A helical surface covered mostly by glutamate, glutamine and other polar side chains sets a binder a chemical problem. Its few nonpolar groups are worth burying, but every polar group covered along with them loses water and needs a new partner. Such is the site considered here, on a WXG100 family type VII secretion target from Eubacteriales, and the binder is an antibody Fv. All structures and binding outcomes described here come from computation rather than measurement.

The target sequence is MAQTVKIDTARLERDCSQFESGIRELEKCLQEMKESVEELHQSWEGPSHDTFVSNFNQSFEQMVQAGQSLTVYLESLRQSQRDYTGCEEQVRNLIQKL

The starting Fv is VH: QVQLQESGPGLVAPSQSLSITCTVSGFSLTSYFVNWVRQPPGKGLEWLGMIWGNGLTLYNSALKSRLSISKDNSKSQVFLKMNSLHTDDTARYYCARADNLIMDYWGQGTTVTVSS VL: DIVLTQSPASLSASVGETVTITCRASGNVGLSFAWYQQKQGKSPQLLVYYSFLLADGVPSRFSGSGSGTQYSLKINSLQPDDFGSYYCQHFKATYSTFGGGTKLEIK

Modelled complex:
């Protein structure tokens, strides 16, 4: 049995664009947090500070990676939508010839 | 141990096609990007394109009409093909593994000379 | 496409000195930014990613900084092994370009 897939291409593009805008805002927040962490180094040193910076860097990396992985997945989704639209046009052209 | 090794033709005539194979070990092609980068003699690095674990390909916009990147996951091989070669395409060609578009392991590169 | 402009193109320094290499982007690349080192006759190696995170095995005397369109790589207390070429890279919007490179030579 074939699954029926419905794609609203205009809505899909808007939703992808909104996700990408959210990813950019996340990166902006992460950059501001990084700057704040760097300022702490000027007034705070020692083993506790080193542990804090290490934990921050690890969390920072994971969040940036997640945002970039989502960007790649959104491009993959847009590629699939373009392929589907091409298939629909071919079917419509065949129907018009009948 | 992560390794990448490029294998190419060495010398190619203008207007012909270039084919380079990147053979990888120590990681799965389904889990990482592989990028292609070239470096003309005495010059800087130029990104050519990449292929993702799911087969998504992205290309340098200036070259994409001449480039094709593909892979064979079962052979652990990634392929670069470039058509319509010019002498300006003379370079050392690298493949590199990327984790989220950051190239952490590089092959040694293979030199391709485009000359009549 | 976003163009990366590196400066200086060439730099001479002595062991023990501190140097700074800069990279300017023609558009905002945010955290999608990295630095690579290439020693004479060798393949490039990752130094810094996401603007400031050090790759595994890179000494702490290397540091990256910057945001938006202005980025820097600082090398404190140069060692003999640090001489070679340095390249910046952006990878915003799932494509990439490199800067023109900076050749760091022993004085």
């Amino acid at each position: 049995m074939a699954q029926t897939v419905k794609i609203d291409t205009a809505r899909l593009e808007r939703d992808c664009s909104q996700f990408e805008s959210g990813i950019r805002e996340l990166e902006k927040c992460l950059q501001e947090m990084k700057e704040s962490v760097e300022e702490l180094h000027q007034s705070w040193e020692g083993p506790s500070h080193d542990t804090f910076v290490s934990n921050f860097n690890q969390s920072f990396e994971q969040m940036v990676q997640a945002g970039q992985s989502l960007t790649v997945y959104l491009e993959s989704l847009r590629q699939s939508q373009r392929d589907y639209t091409g298939c629909e046009e071919q079917v419509r052209n065949l129907i018009q010839k009948l | 141990q992560v390794q990448l090794q490029e294998s190419g033709p060495g010398l190619v005539a203008p207007s012909q096609s270039l084919s380079i194979t990147c053979t990888v070990s120590g990681f799965s092609l389904t889990s990482y990007f592989v990028n292609w980068v070239r470096q003309p003699p005495g010059k800087g690095l130029e990104w050519l394109g990449m292929i993702w674990g799911n087969g998504l390909t992205l290309y340098n916009s200036a070259l994409k009409s001449r480039l094709s990147i593909s892979k064979d996951n079962s052979k652990s091989q990634v392929f670069l093909k470039m058509n319509s070669l010019h002498t300006d395409d003379t370079a050392r060609y690298y493949c590199a593994r990327a984790d989220n578009l950051i190239m952490d392991y590089w092959g040694q590169g293979t030199t391709v000379t485009v000359s009549s | 496409d976003i163009v990366l402009t590196q400066s200086p193109a060439s730099l001479s320094a002595s062991v023990g000195e501190t140097v700074t290499i800069t990279c300017r982007a023609s558009g905002n690349v945010g955290l999608s930014f990295a630095w690579y080192q290439q020693k004479q006759g060798k393949s490039p190696q990752l130094l810094v990613y996401y603007s400031f995170l050090l790759a595994d095995g890179v000494p702490s005397r290397f540091s990256g900084s910057g945001s938006g369109t202005q980025y820097s790589l600082k090398i404190n207390s140069l060692q003999p092994d640090d001489f070679g070429s340095y390249y910046c890279q952006h990878f915003k919007a799932t494509y990439s370009t490199f800067g023109g490179g900076t050749k760091l030579e022993i004085k």

Numbering is sequential along each chain and follows no antibody scheme. Binder residues carry the prefix HC (heavy chain) or LC (light chain), and unprefixed residues belong to the target. Each mutant is built on, and compared with, the best design so far, called the template.

In the starting model, LC Leu31, LC Tyr50, LC Phe52 and LC Leu53 lie over the region around Phe60, Glu61 and Val64, while HC Phe33 and HC Trp52 meet Val72. Hydrogen bonds join LC Tyr49 to Glu61, LC Ser32 to Gln68, HC Asn100 to Ser69 and HC Asn54 to Ser76.

LC p.Tyr50His, in CDR-L2, is predicted to weaken binding. The tyrosine rests against Glu61, Val64, Gln65 and Gln68, whereas the histidine mutant cannot be placed reliably on the target. A smaller, more polar ring probably covers this stretch of helix less well.

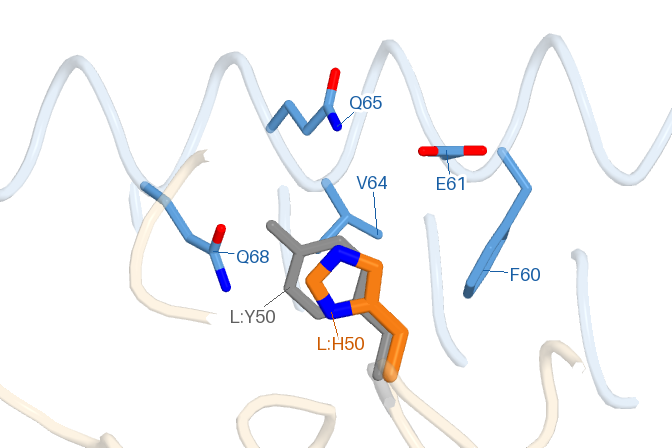
LC p.Tyr50His near Phe60, Glu61, Val64, Gln65 and Gln68, with the old side chain gray, the new one orange and target residues blue. These views use one predicted model apiece and draw its polar contacts as dashes; a bond that most other predictions lack is treated as absent in the text.

With LC p.Phe52Tyr, in the same loop, predicted affinity rises. The ring keeps its contacts with Lys34 and Phe60, and the residue now also touches Asn57 and forms a hydrogen bond with it. Tyrosine seems suited to a border between nonpolar and polar surface, since it offers something to each. This mutant becomes the template.

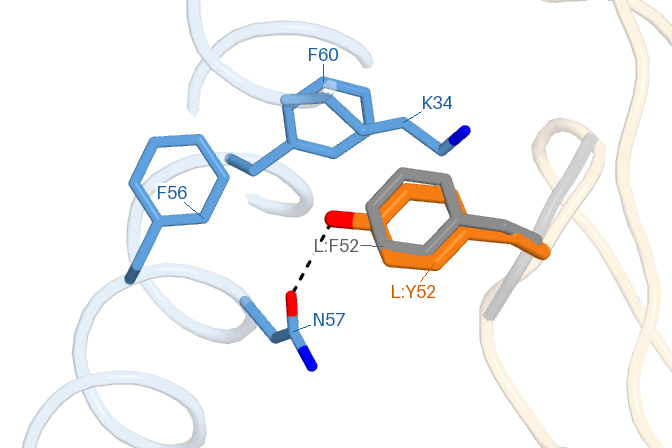
LC p.Phe52Tyr with Lys34, Phe56, Asn57 and Phe60.

The same substitution in CDR-H1, HC p.Phe33Tyr, leaves computed binding about level. Either ring lies against Val72, and the hydroxyl finds no partner on the target. Elsewhere LC Thr94 reaches Thr71, while HC Asn54 loses its hydrogen bond to Ser76. The template is unchanged.

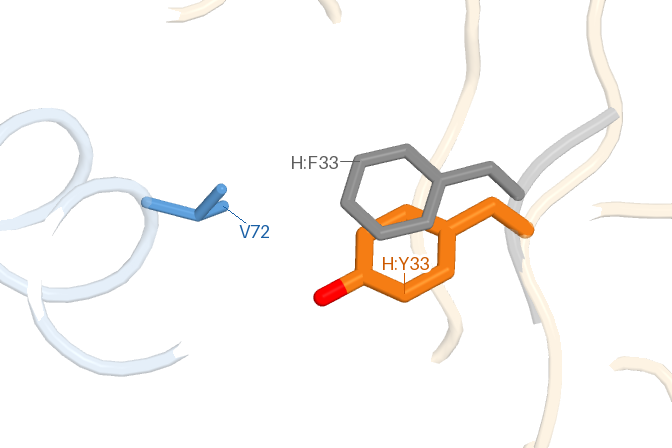
HC p.Phe33Tyr beside Val72.

HC p.Asn54Leu, in CDR-H2, is expected to reduce affinity sharply. Leucine cannot reproduce the amide's hydrogen bond to Ser76, and no dependable binding geometry emerges. Yet the previous mutant lost that bond at no net cost, so the trouble may lie in putting a nonpolar group here, or in an altered loop shape.

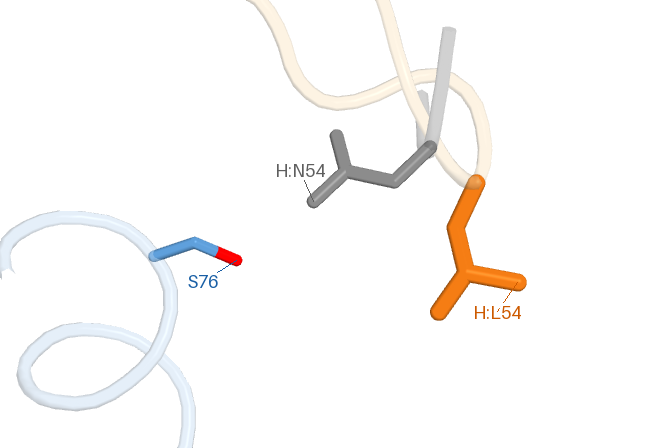
HC p.Asn54Leu near Ser76, with the mutant laid onto the template's pose.

For LC p.Leu53Val, computed binding goes down steeply. In the template, this CDR-L2 leucine fits against Asn57, Phe60 and Glu61; with valine, the position of the Fv becomes uncertain. Valine is nonpolar too, but it is shorter and branches next to the backbone, which suggests that reach and shape matter.

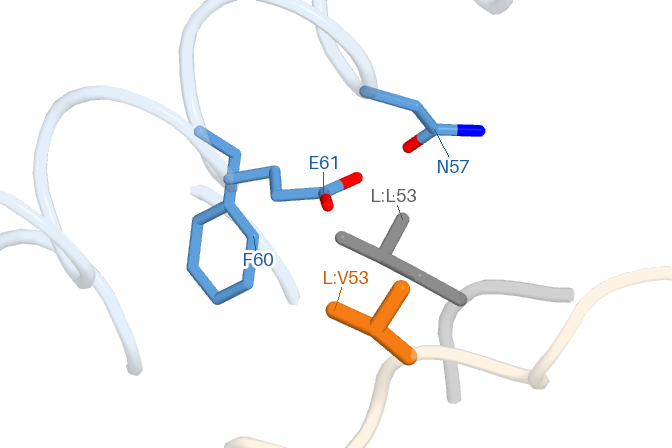
LC p.Leu53Val with Asn57, Phe60 and Glu61.

LC p.Ser51Asn is predicted to strengthen binding. Neither side chain at this CDR-L2 position makes lasting contact with the target. The neighboring LC Tyr52, however, leaves Asn57, settles against Gln31 and forms hydrogen bonds with Gln31 and Glu35. The benefit thus appears indirect, perhaps arising from a small adjustment of the loop. The mutation joins the template.

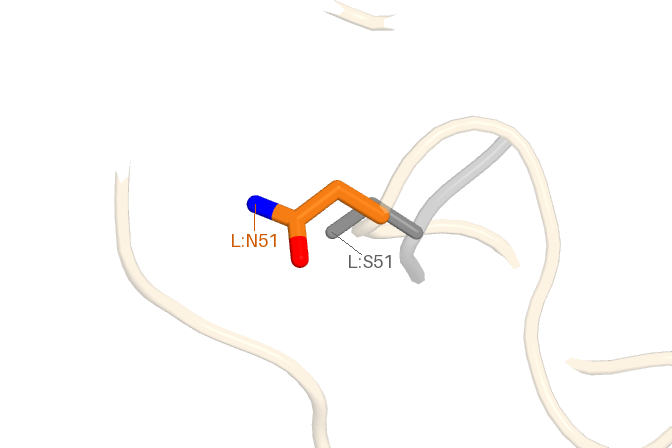
LC p.Ser51Asn, with no target residue close enough to be drawn.

Predicted affinity falls a long way with LC p.Leu53Asn. No well-defined complex replaces the one in which leucine meets Asn57, Phe60 and Glu61. Asparagine branches at the same carbon as leucine but ends in a polar amide, a poor companion for a phenyl ring. Taken with the valine result, this suggests that the position needs both nonpolar character and adequate length.

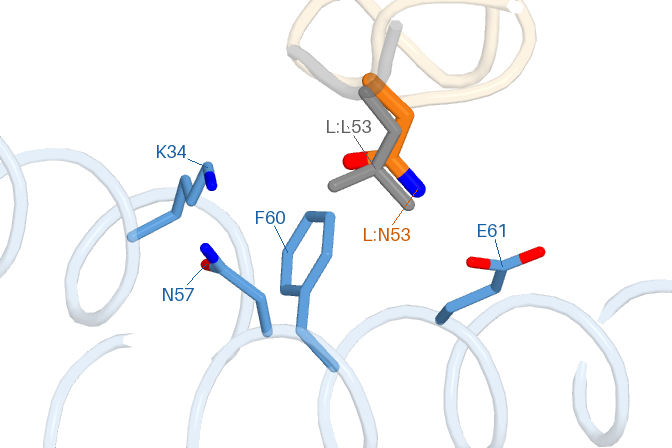
LC p.Leu53Asn with Lys34, Asn57, Phe60 and Glu61.

The double mutant HC p.Asp99Gln/LC p.Leu53Lys is predicted to be very harmful. HC Asp99, in CDR-H3, only grazes Gln65 in the template, while LC Leu53 has the close fit just described. Lysine might in principle pair with Glu61, but the mutant has no trustworthy placement. Losing the leucine is the likelier cause, given the earlier substitutions, although the two effects cannot be separated.

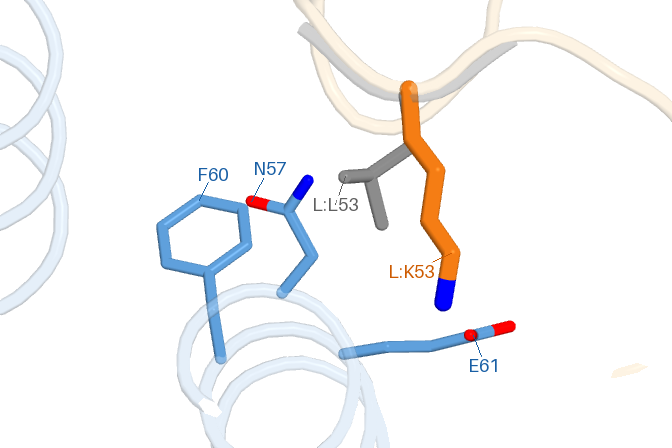
LC p.Leu53Lys near Asn57, Phe60 and Glu61, with the mutant laid onto the template's pose.

LC p.Tyr49Phe/p.Ala93Tyr is predicted to be harmless, though no improvement. At framework position LC 49, phenylalanine still leans on Glu61 but cannot donate the tyrosine's hydrogen bond. At LC 93, in CDR-L3, neither residue engages the target consistently. Unless the two mutations offset each other, the bond to Glu61 is dispensable. Neither is kept.

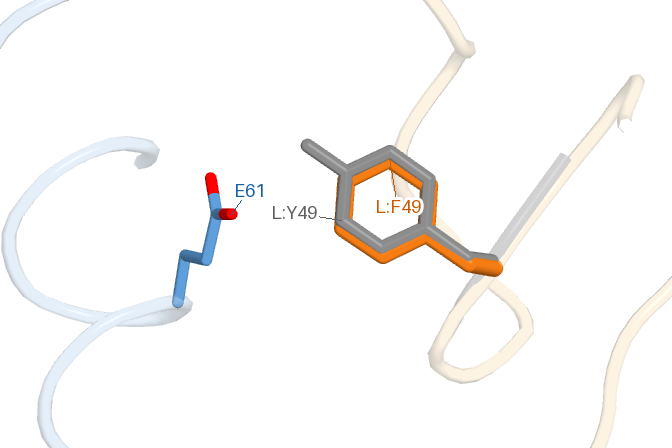
LC p.Tyr49Phe beside Glu61.

LC p.Tyr49Trp is expected to reduce affinity greatly. The tyrosine's packing and hydrogen bond with Glu61 give way to a complex that cannot be modelled with confidence. Since phenylalanine appears tolerated, the bulk of the indole is a more plausible explanation than the missing hydroxyl.

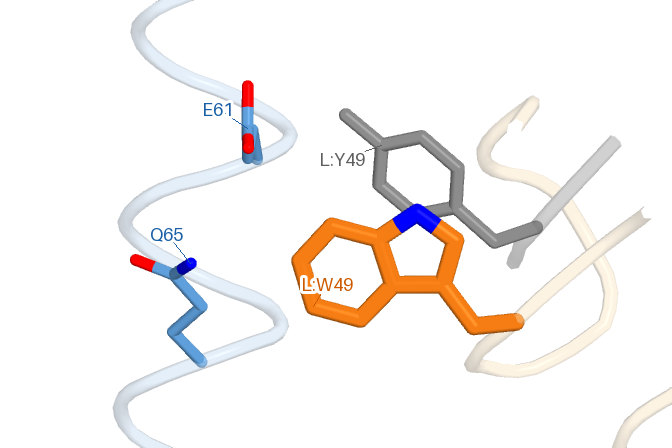
LC p.Tyr49Trp with Glu61 and Gln65.

Predicted affinity holds steady with HC p.Asn54Asp/LC p.Ser32Arg. HC Asn54 by now only brushes Ser76, and aspartate has no regular contact. In CDR-L1, arginine gives up the serine's hydrogen bond to Gln68 and lies along Glu27, forming a salt bridge, but it also approaches the like charge of Arg24. LC Ala93 gains contact with Val72 and Glu75, and LC Thr94 with Glu75. Gains and losses may cancel, and the template stays.

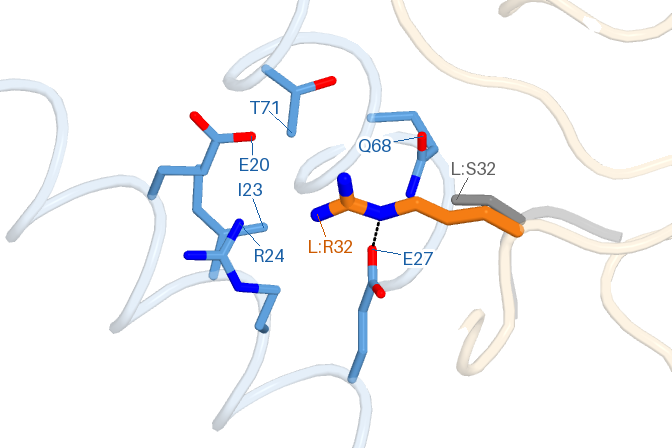
LC p.Ser32Arg with Glu20, Ile23, Arg24, Glu27, Gln68 and Thr71.

HC p.Trp52Ser, in CDR-H2, makes little difference to computed binding. Serine loses the indole's contact with Val72, but HC Leu56 now meets Glu75 and HC Asp99 forms a hydrogen bond with Gln65. These new contacts may compensate, so even a large interface residue need not be essential. The template keeps its tryptophan.

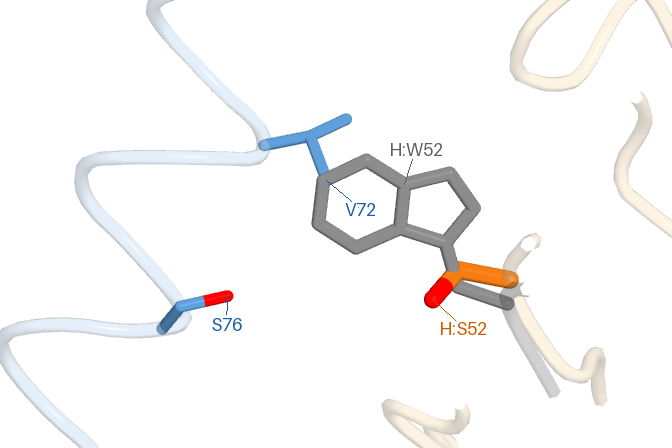
HC p.Trp52Ser near Val72 and Ser76.

LC p.Tyr50Thr is predicted to weaken binding severely. The ring spans Val64, Gln65 and Gln68 in the template, and with threonine the complex is again poorly defined. Threonine retains a hydroxyl and histidine a ring, but neither matches the tyrosine's broad surface, which is probably what this position supplies.

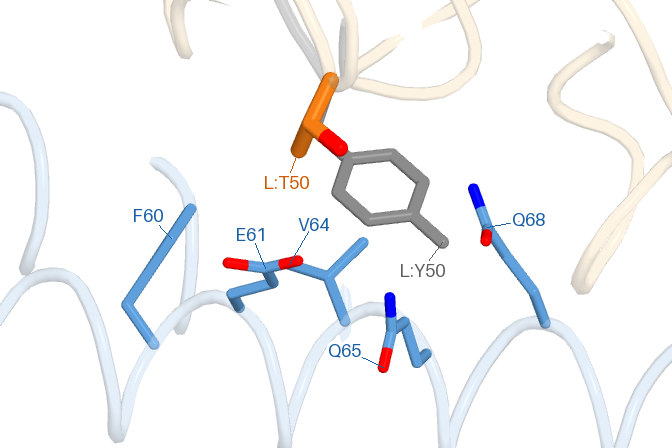
LC p.Tyr50Thr with Phe60, Glu61, Val64, Gln65 and Gln68.

Computed binding goes down with HC p.Asn100Gln/LC p.Leu31Ile. In CDR-H3, asparagine has only glancing contact with Gln65, Ser69 and Val72, while glutamine forms a hydrogen bond with Ser69. In CDR-L1, isoleucine meets Glu27, Gln31, Phe60 and Val64, just as leucine does, and elsewhere LC Thr94 picks up Glu75. These contacts do not explain the decline, and neither mutation can be singled out.

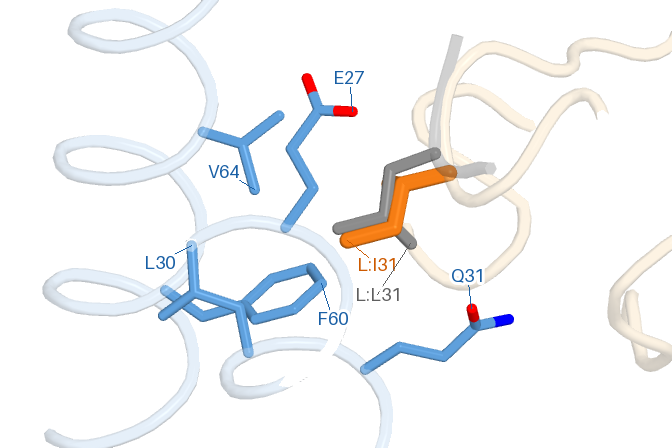
LC p.Leu31Ile with Glu27, Leu30, Gln31, Phe60 and Val64.

HC p.Leu56Ile/LC p.Lys92Ser is expected to enhance affinity. Isoleucine in CDR-H2 lies against Gln79, as leucine does, and neither lysine nor serine at LC 92, in CDR-L3, holds a contact with the target. The adjacent LC Ala93 and LC Thr94, however, both come to rest on Glu75. A better-seated CDR-L3 may account for the gain, but the credit belongs to the pair, and both mutations enter the template.

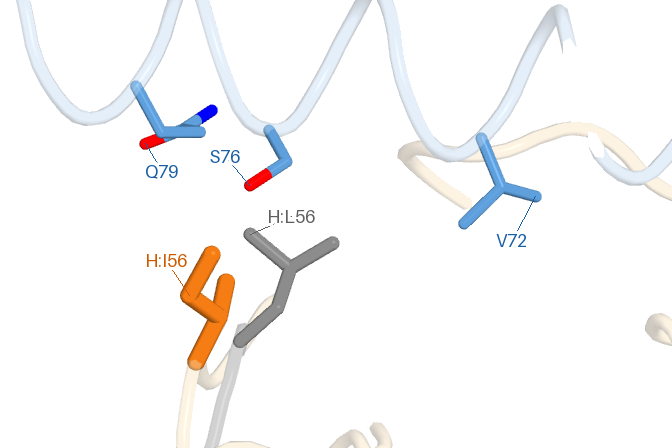
HC p.Leu56Ile with Val72, Ser76 and Gln79.

With LC p.Ser32Asp, predicted affinity falls sharply. Aspartate keeps the hydrogen bond to Gln68 and adds a salt bridge to Arg24, and HC Asn100 gains contact with Gln65. The carboxylate, though, sits close to Glu27, and repulsion together with the cost of shedding water probably outweighs these additions. With opposite charges side by side on the target, both aspartate and arginine meet a repelling neighbor, which neutral serine avoids.

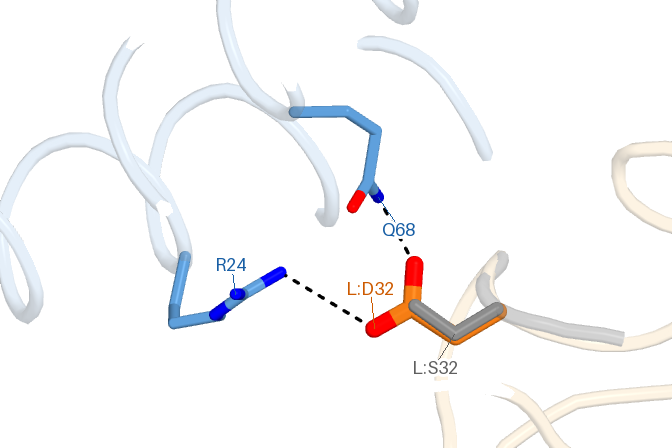
LC p.Ser32Asp with Arg24 and Gln68.

LC p.Ala93Ile is predicted to be harmful. Isoleucine keeps the alanine's contacts with Val72 and Glu75 and adds Thr71, while HC Asn54 regains its hydrogen bond to Ser76, so the contacts offer no clear reason. Branching near the backbone may strain the loop. Tyrosine appeared tolerated here, although in a double mutant on an earlier template, so size alone is a doubtful explanation.

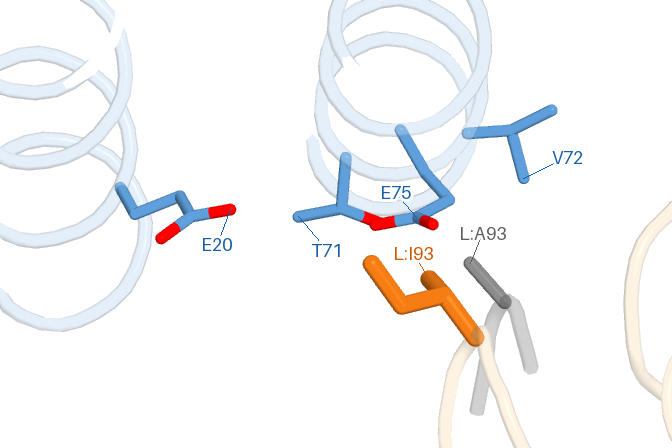
LC p.Ala93Ile with Glu20, Thr71, Val72 and Glu75.

HC p.Asp99Asn leaves predicted affinity essentially unchanged. Neither residue maintains contact with the target, and the charge at this CDR-H3 position seems to matter little. The mutation is not retained.

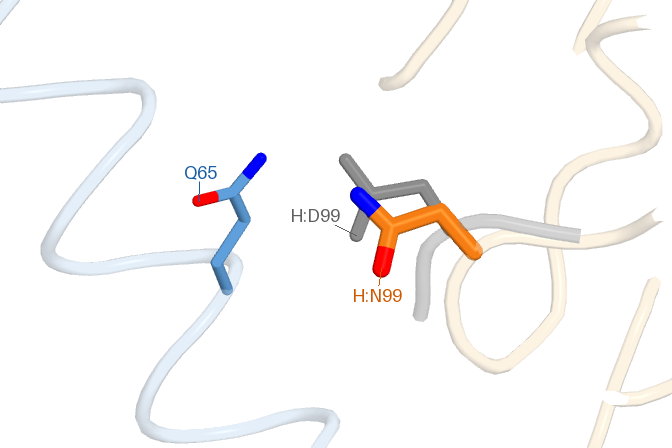
HC p.Asp99Asn near Gln65.

The best design overall therefore carries HC p.Leu56Ile and LC p.Ser51Asn/p.Phe52Tyr/p.Lys92Ser. It is predicted to bind far more strongly than the starting Fv, and its interface is modelled with confidence.

Its sequence is VH: QVQLQESGPGLVAPSQSLSITCTVSGFSLTSYFVNWVRQPPGKGLEWLGMIWGNGITLYNSALKSRLSISKDNSKSQVFLKMNSLHTDDTARYYCARADNLIMDYWGQGTTVTVSS VL: DIVLTQSPASLSASVGETVTITCRASGNVGLSFAWYQQKQGKSPQLLVYYNYLLADGVPSRFSGSGSGTQYSLKINSLQPDDFGSYYCQHFSATYSTFGGGTKLEIK

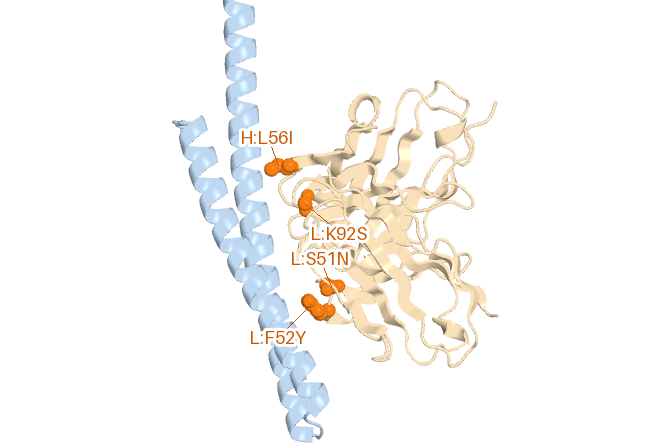
The whole final complex, with the target pale blue, the binder pale orange and the side chains that differ from the start as orange spheres.

For this target, the predictions favor an interface anchored by CDR-L2. They call for a broad aromatic ring at LC 50, over Val64, Gln65 and Gln68, and for leucine at LC 53, against Asn57, Phe60 and Glu61. At LC 52 they prefer tyrosine, which covers Lys34 and Phe60 and, with asparagine at LC 51, bonds to Gln31 and Glu35. LC 49 suits a six-membered ring against Glu61, and LC 32 a small neutral hydrogen-bonding residue facing Gln68. Around this core, the favored design retains LC Leu31 on Phe60 and Val64, HC Asn100 at Ser69 and LC Ala93 on Val72 and Glu75, and it combines HC Ile56 with LC Ser92. The HC aromatics at Val72 appear more forgiving.

The predictions disfavor smaller residues at LC 50, shorter or polar ones at LC 53, tryptophan at LC 49, leucine at HC 54, isoleucine at LC 93 and a negative charge at LC 32, beside Glu27. Overall, they reward preserving the close fit around Phe60 and Val64 while giving the polar groups at its border suitable partners.